Engineer: The target is a DUF2262 domain-containing protein from Bacillota.

Target sequence: MNFDESLQQYTYEHEGVTFVWDEEPDCDFIDKVELLSKNYQENLNRIINFMLADLKEMYGEVSEEDVKNKLGKPIIDYNQGIVSYCEQTFDDWHLFEFEFLDDQFETLKCFSVNG

Starting nanobody: QVQLVESGGGLVQAGGSLRLSCAASGFLSKFYREGWYRQAPGKQRELVAAIASSGITTYGDSVKGRFTISRGNAKNTVYLQMNSLSVEDTAVYYCARKDLFASSRGSFSWQAYWGQGTQVTVSS

Predicted complex (target, then binder):
């Protein structure tokens, strides 16, 4: 795990998900990364449904499959409970993010389109 | 501070092909989008093609199926293969790169960098 100077955070990549920390994580961070990565993938439909109405409002005709194909790789900051999408392909300039309150992504809030 | 150096522009007959290159140097973020924009006389600058650090690509509608964006083995050079060129592709082509940085408010923002542009002229 290395500190990334552009993000000013420690980073770790696991199976298409990038994890970030402001401070060097605990020695057991691999277990947490594996858990969160698994849970993200298993609950992706819930995550998509959470943001779908806002994406329809901004981009028009948008299906769940469109979101699944256009979100791109997530960046997860689990200390702050934020997921960010810097590689979304709905457009060329916005960042998407939302907050999550639990390791199962059951409680999601504050979806935003920043840019 | 990122610098982008374009090459490969020039004059080509309609139906022909060109390959543009963009070499990036300086402090490069691992989280980026890089690609090509073009501007024809009297027109607004438009996206041609982009590739993200993960390899995800996007294309403008007018170039889909004809143009291909790719990265070199070292991943600090991005190529645009332009096939089946027509006079409507005549423009200055700009390499552009957006690197992801931490914001002062604890989220992320893009920092954009642009090349000087290279002229592509397609004759009938």
């Amino acid at each position: 795990m290395n500190f990334d100077e552009s993000l000013q955070q420690y980073t770790y990549e696991h199976e298409g998900v990038t994890f970030v920390w402001d401070e060097e994580p605990d020695c057991d961070f691999i277990d947490k990364v594996e858990l969160l990565s698994k849970n993200y993938q298993e609950n992706l439909n819930r995550i998509i449904n959470f943001m779908l109405a806002d994406l329809k409002e901004m981009y028009g005709e948008v299906s769940e499959e469109d979101v699944k194909n256009k979100l791109g790789k997530p960046i997860i900051d689990y200390n702050q409970g934020i997921v960010s999408y810097c590689e979304q392909t709905f457009d060329d300039w916005h960042l998407f993010e939302f907050e999550f309150l639990d390791d199962q992504f059951e409680t999601l809030k504050c979806f935003s389109v920043n840019g | 501070q990122v610098q982008l150096v374009e090459s490969g522009g020039g004059l080509v007959q309609a139906g022909g092909s060109l390959r543009l290159s963009c070499a990036a140097s300086g402090f490069l973020s691992k989280f980026y989008r890089e690609g090509w924009y073009r501007q024809a006389p009297g027109k607004q600058r438009e996206l041609v093609a982009a590739i993200a650090s993960s390899g995800i690509t996007t294309y403008g509608d007018s170039v889909k199926g004809r143009f291909t964006i790719s990265r070199g083995n070292a991943k600090n050079t991005v190529y645009l293969q332009m096939n089946s060129l027509s006079v409507e592709d005549t423009a200055v082509y700009y390499c552009a790169r957006k690197d992801l940085f931490a914001s002062s408010r604890g989220s992320f923002s893009w920092q954009a960098y642009w090349g000087q542009g290279t002229q592509v002229t397609v004759s009938s």

Analyst: All structures and binding effects here come from computation rather than measurement.

Engineer: Numbering each chain sequentially, what does the binder edit Ser54Lys do in CDR2? The serine hydrogen-bonds to target Glu87 through both backbone and side chain.

Analyst: It is computed to be unfavorable, so the starting design remains the reference. Lysine rests against Glu87 without either bond. A small hydroxyl probably suits this carboxylate better than a long, charged chain.

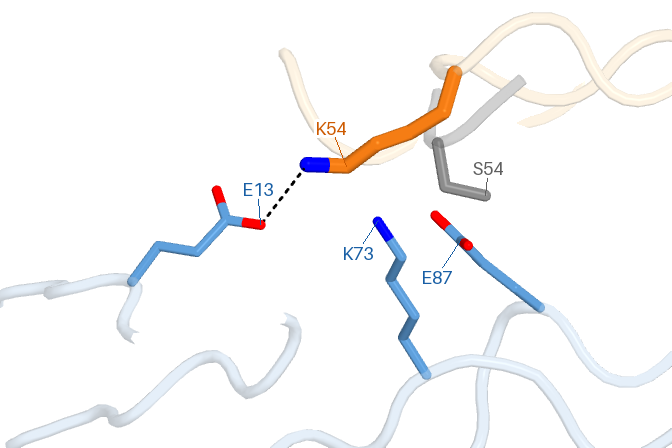
Ser54Lys near target Glu87, with the old side chain gray, the new orange and target residues blue. Dashes in these pictures mark polar contacts in a single prediction; a bond that most other predictions lack is treated as absent in the text.

Engineer: What about Phe31Asn with Ile56Val? In CDR1, Phe31 lies against target Asp4, Leu7 and Thr18, while CDR2's Ile56 grazes target Gly72, Glu87 and Thr89.

Analyst: The predicted effect is negative. Asparagine only brushes Asp4 and Leu7, and valine only Thr89. Lost aromatic packing is a plausible cause, though the edits are not separated.

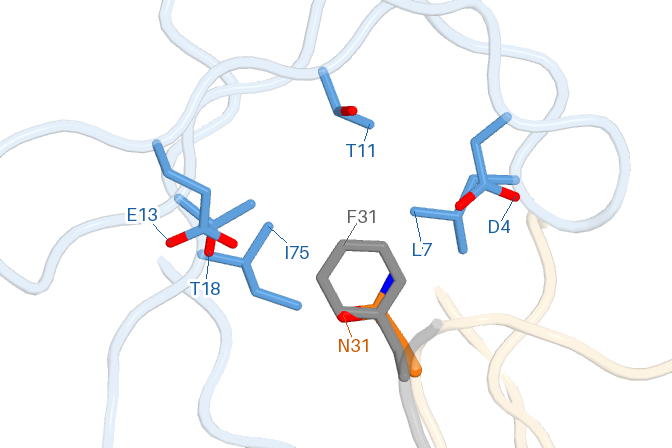
Phe31Asn near target Asp4, Leu7 and Thr18.

Engineer: And Phe27Thr with Phe101Tyr? CDR1's Phe27 contacts target Glu5 and Ser6, and CDR3's Phe101 also meets Ser6.

Analyst: The pair is computed to be about neutral, and the reference stays. Threonine has no lasting contact, and tyrosine skims target Leu7, suggesting that the original ring contacts are dispensable here.

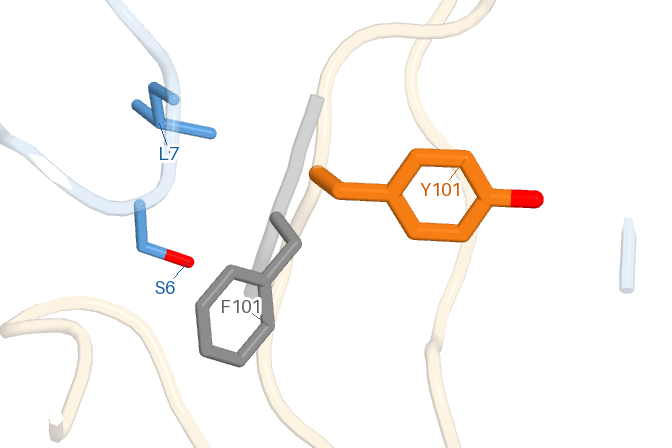
Phe101Tyr beside target Ser6 and Leu7.

Engineer: How does Ile56Thr with Gly106Arg fare? Binder Ile56 has only its light contacts, and CDR3's Gly106 just reaches target Gln80.

Analyst: Little change is predicted, so neither is kept. Threonine grazes target Glu87 and Thr89, and arginine target Gln80 and Ile82. Neither seems to find a firm partner.

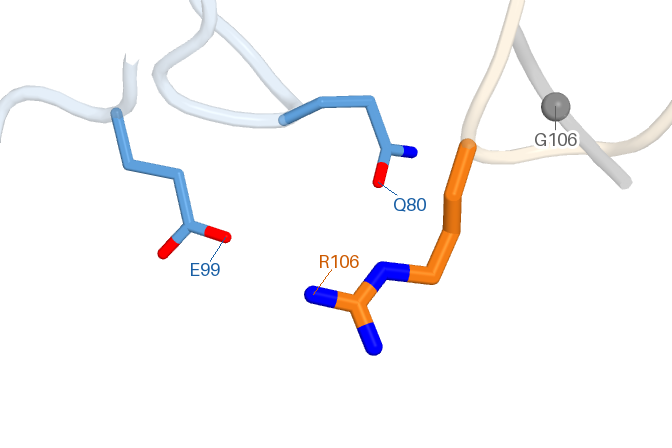
Gly106Arg with target Gln80 and Glu99.

Engineer: What of Ala102Gln in CDR3? The alanine sits against target Leu7 and shares a backbone hydrogen bond with target Ser6.

Analyst: This is computed to be favorable and becomes the reference. Glutamine trades those contacts for hydrogen bonds to target Gln9 and Asp77. Its amide apparently reaches polar partners that a methyl group cannot, outweighing several lost Ser6 contacts.

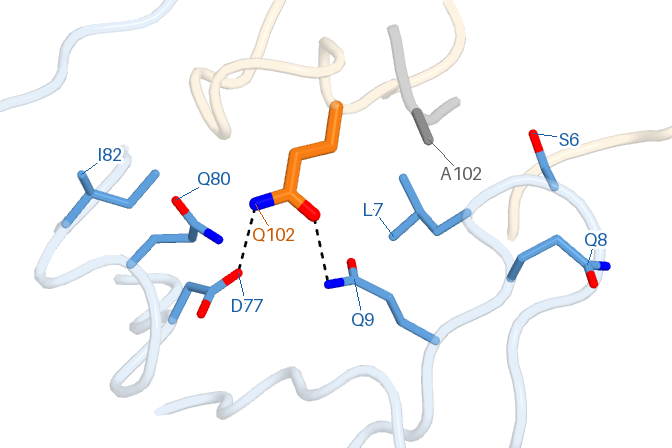
Ala102Gln among target Ser6, Leu7, Gln9 and Asp77.

Engineer: Suppose CDR3 takes Gln102Ala, Ser107Gly and Trp110Leu. Gln102 has those bonds, Ser107 bonds to target Glu97, and Trp110 covers target Cys86, His94, Leu95 and Gly115.

Analyst: The predicted effect is roughly neutral, leaving the reference unchanged. Alanine returns to target Ser6 and Leu7, glycine's backbone bonds to target Gln80, and leucine retains His94 and Leu95. Gains may offset losses.

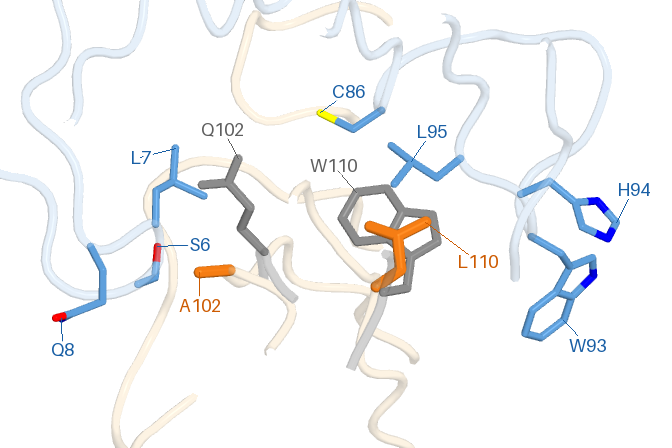
Trp110Leu and Gln102Ala with target Ser6, Leu7, His94 and Leu95.

Engineer: What happens with Ser29His and Gln102Arg? CDR1's Ser29 lightly touches target Asp4 and Ser6, while binder Gln102 holds target Gln9 and Asp77.

Analyst: Together they are computed to be unfavorable. Histidine leans on Ser6, while arginine lies against Gln9 and forms a salt bridge with target Asp22. That bridge may not repay the glutamine's hydrogen bonds, though histidine could share the blame.

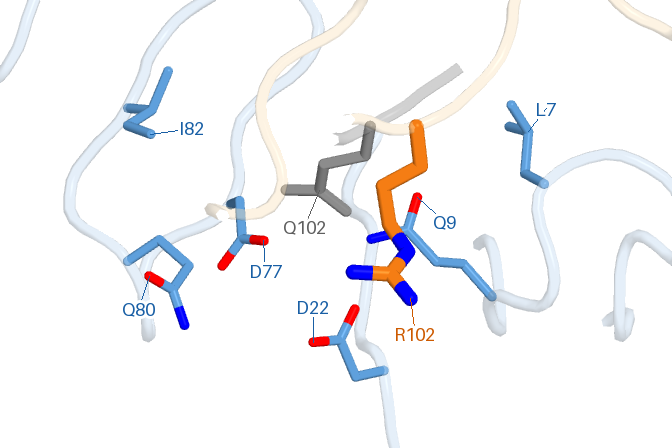
Gln102Arg near target Gln9, Asp22 and Asp77.

Engineer: And Arg105Ser alone? This CDR3 arginine hardly reaches target Gln80.

Analyst: The predicted effect is positive, and Ser105 joins Gln102 in the reference. Serine is equally peripheral, so its own contacts do not explain the gain. Elsewhere, binder Arg33 and Lys98 gain salt bridges to target Asp92, suggesting an indirect benefit.

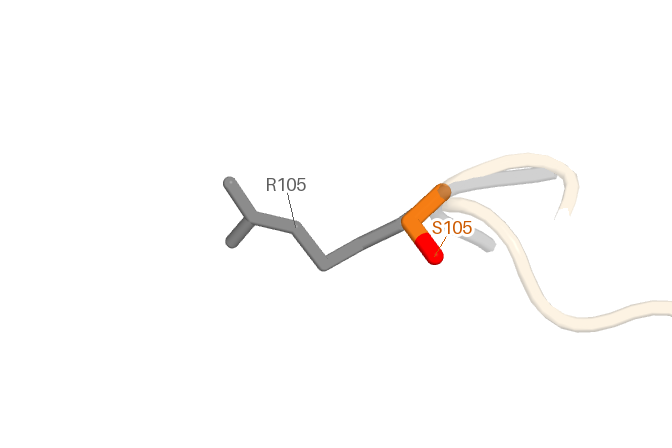
Arg105Ser, with no target residue close enough to draw.

Engineer: How about Lys30Pro, Gln102Ala and Trp110Leu? CDR1's Lys30 bonds to target Thr11 and, through its backbone, target Asp4. Binder Gln102 and Trp110 keep their partners, with Trp110 also sharing a backbone bond with target Gly115.

Analyst: This variant is computed to be unfavorable. Proline merely rests on Asp4, alanine goes back to target Ser6 and Leu7, and leucine meets target His94 and Leu95. Proline lacks a backbone NH, which may matter, but all three positions give up bonds.

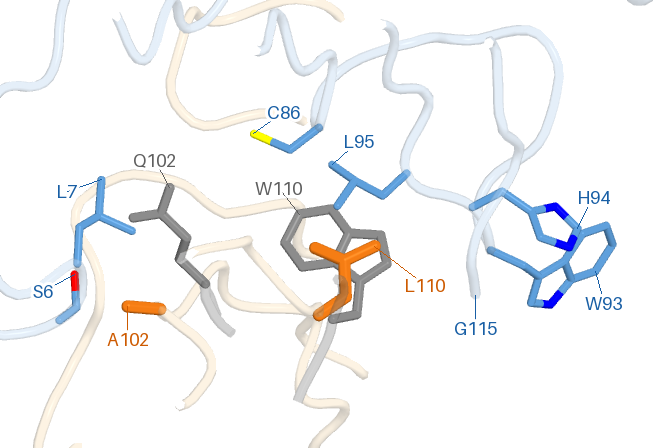
Trp110Leu and Gln102Ala with target Ser6, Leu7, Leu95 and Gly115.

Engineer: What if Lys30Pro comes with Ser53Thr? Binder Lys30 bonds as before, and CDR2's Ser53 brushes target Glu87.

Analyst: A negative effect is predicted. Threonine stays marginal, proline again loses the bonds to target Asp4 and Thr11, and the salt bridges to target Asp92 disappear. Proline is the likelier cause, although it never appears alone.

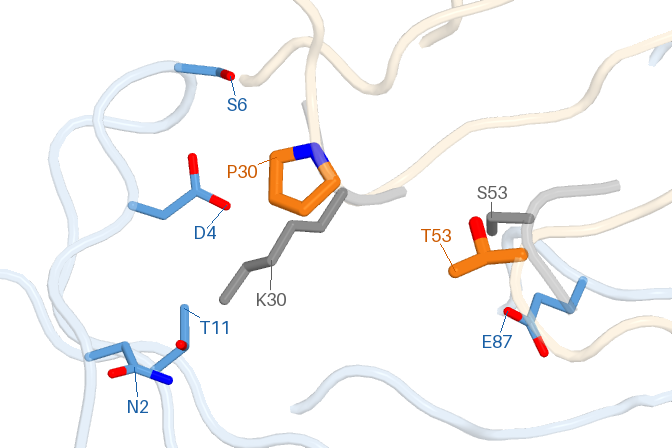
Lys30Pro and Ser53Thr with target Asp4, Thr11 and Glu87.

Engineer: Consider Lys30Asn, Arg33Tyr and Gln102Thr. Binder Lys30 and Gln102 have the same bonds, while CDR1's Arg33 pairs with target Asp92 and bonds to the target backbone at Cys86 and Gln88.

Analyst: The combination is computed to be strongly unfavorable. Asparagine bonds to target Asp4, tyrosine to the target backbone at Glu87 and Gln88, and threonine to that at Ser6 and Leu7. Removing positive charge from an acidic interface may hurt, as may abandoning target Gln9 and Asp77.

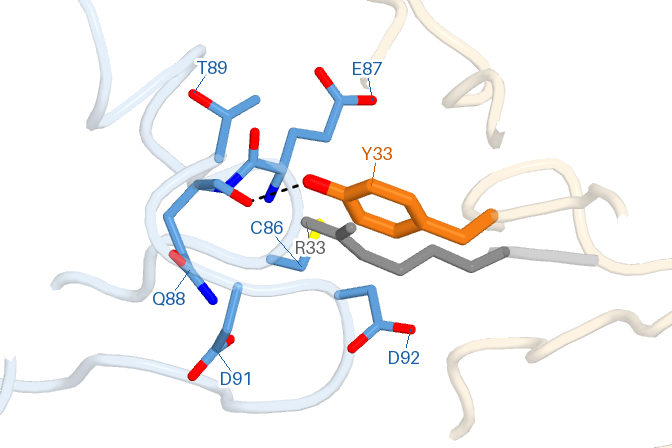
Arg33Tyr beside target Cys86, Glu87, Gln88 and Asp92.

Engineer: What does Gly106Arg do by itself? The glycine now skims target Gln80 and Ile82.

Analyst: Its predicted effect is strongly negative. Arginine contacts Gln80 and forms a salt bridge with target Asp22, but binder Lys30 loses its backbone bond to target Asp4, and binder Arg33 its bridge to target Asp92. Reaching Asp22 may pull the binder out of position.

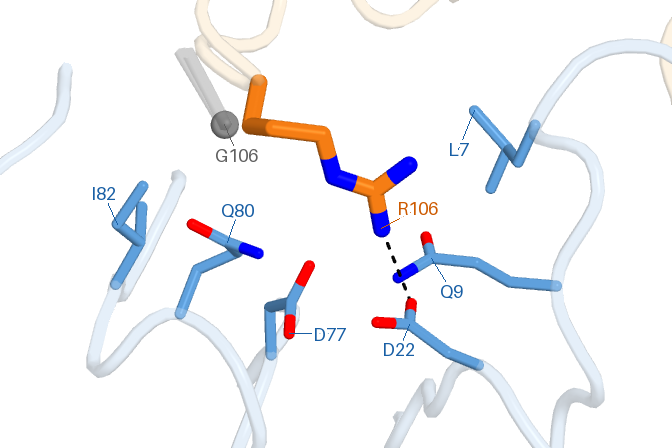
Gly106Arg near target Asp22, Gln80 and Ile82.

Engineer: And Phe27Leu with Phe108Tyr? Binder Phe27 now only grazes target Glu5 and Ser6. CDR3's Phe108 lies on target Ile75, Ile82, Ser84 and Leu95, its backbone bonding to target Glu97 and Asn114.

Analyst: The pair is computed to be favorable, and both enter the reference. Leucine settles against Glu5 and Ser6. Tyrosine keeps the backbone bonds and most of the packing, adding hydrogen bonds to target Gln9 and Asp77. Its hydroxyl plausibly suits the polar edge of this hydrophobic patch.

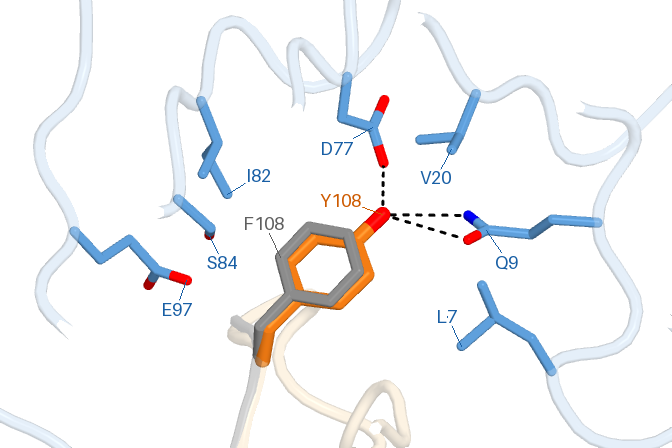
Phe108Tyr among target Gln9, Asp77, Ile82 and Ser84.

Engineer: What comes of Ala52Thr, Gly106Arg and Trp110Leu? CDR2's Ala52 has no stable contact, binder Gly106 brushes target Gln80 and Ile82, and binder Trp110 spans target Cys86, His94, Leu95 and Gly115.

Analyst: The predicted effect is positive, making this the reference. Threonine hydrogen-bonds to target Glu87, leucine retains His94 and Leu95, and arginine now forms a salt bridge with target Glu99. That different partner may explain why arginine is tolerated here, but no single edit can take the credit.

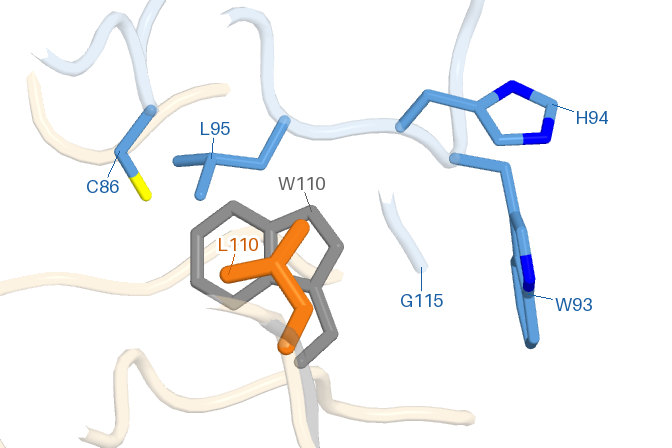
Trp110Leu beside target Cys86, His94, Leu95 and Gly115.

Engineer: What about the reversions Leu27Phe and Tyr108Phe? Binder Leu27 contacts target Glu5 and Ser6, while binder Tyr108 bonds to target Gln9, Asp77, Glu97 and Asn114.

Analyst: They are computed to be strongly unfavorable. Phe27 keeps the leucine's partners, but Phe108 shifts onto target Leu7, Ile75 and Ser84 without any of those bonds. Binder Gln102 also lets go of Gln9, suggesting that a shared polar network unravels.

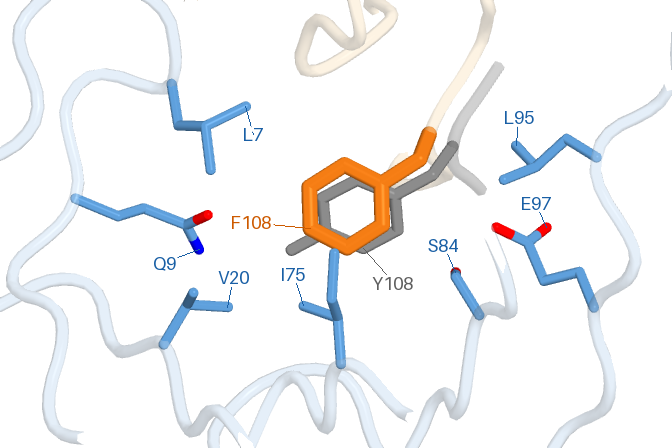
Tyr108Phe with target Leu7, Gln9, Ile75 and Ser84.

Engineer: And Tyr108Phe alone, starting from those same tyrosine contacts?

Analyst: The predicted effect is negative, so tyrosine stays. Phenylalanine keeps the backbone bonds and touches target Leu7, Val20 and Ile82, but loses the bonds to target Gln9 and Asp77. This isolates the hydroxyl's contribution. The milder setback suggests that binder Leu27 also helps, at least alongside Phe108.

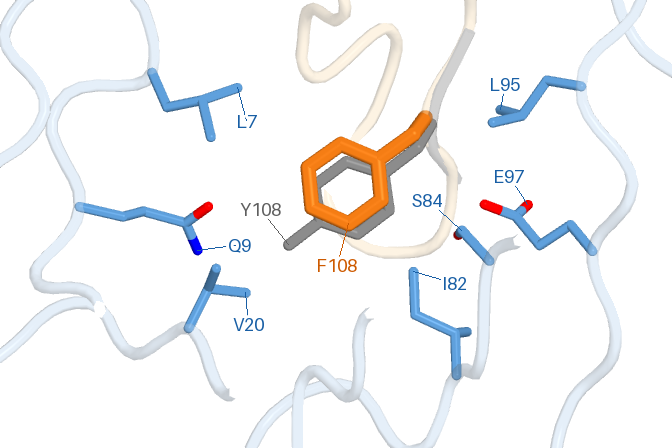
Tyr108Phe with target Leu7, Gln9, Val20 and Ile82.

Engineer: Which design comes out best overall?

Analyst: The one carrying Phe27Leu, Ala52Thr, Ala102Gln, Arg105Ser, Gly106Arg, Phe108Tyr and Trp110Leu. It is computed to be far more favorable than the start, with a confidently predicted interface.

Final sequence: QVQLVESGGGLVQAGGSLRLSCAASGLLSKFYREGWYRQAPGKQRELVAAITSSGITTYGDSVKGRFTISRGNAKNTVYLQMNSLSVEDTAVYYCARKDLFQSSSRSYSLQAYWGQGTQVTVSS

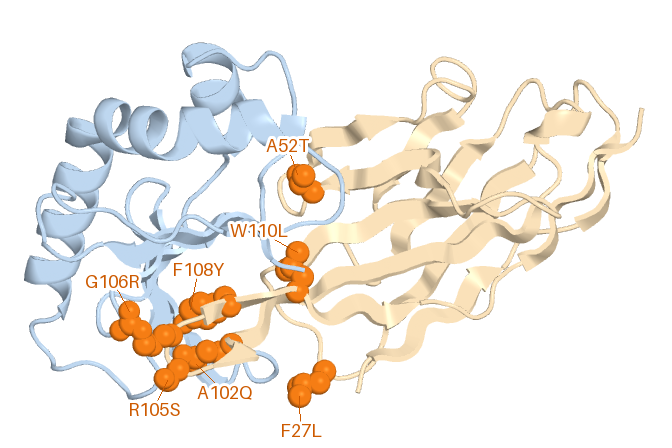
The final complex, with the target pale blue, the binder pale orange and changed side chains as orange spheres.

Engineer: So what does this target want from a binder?

Analyst: The predictions favor a CDR3 with tyrosine at 108 and glutamine at 102, hydrogen-bonding around target Gln9 and Asp77, and serine over arginine at 105. They favor small hydroxyl side chains at binder positions 52 to 54 for target Glu87, and retaining binder Arg33 against the target loop around Asp92. Binder Leu27, Phe31, Leu100 and Leu110 supply hydrophobic packing.

They disfavor lysine at binder position 54 and phenylalanine at 108, and, less certainly, proline at 30 and asparagine at 31. Added positive charge needs care despite the acidic surface: both variants that reach target Asp22 are predicted to bind worse, and binder Arg106 accompanies a gain only when it pairs with target Glu99.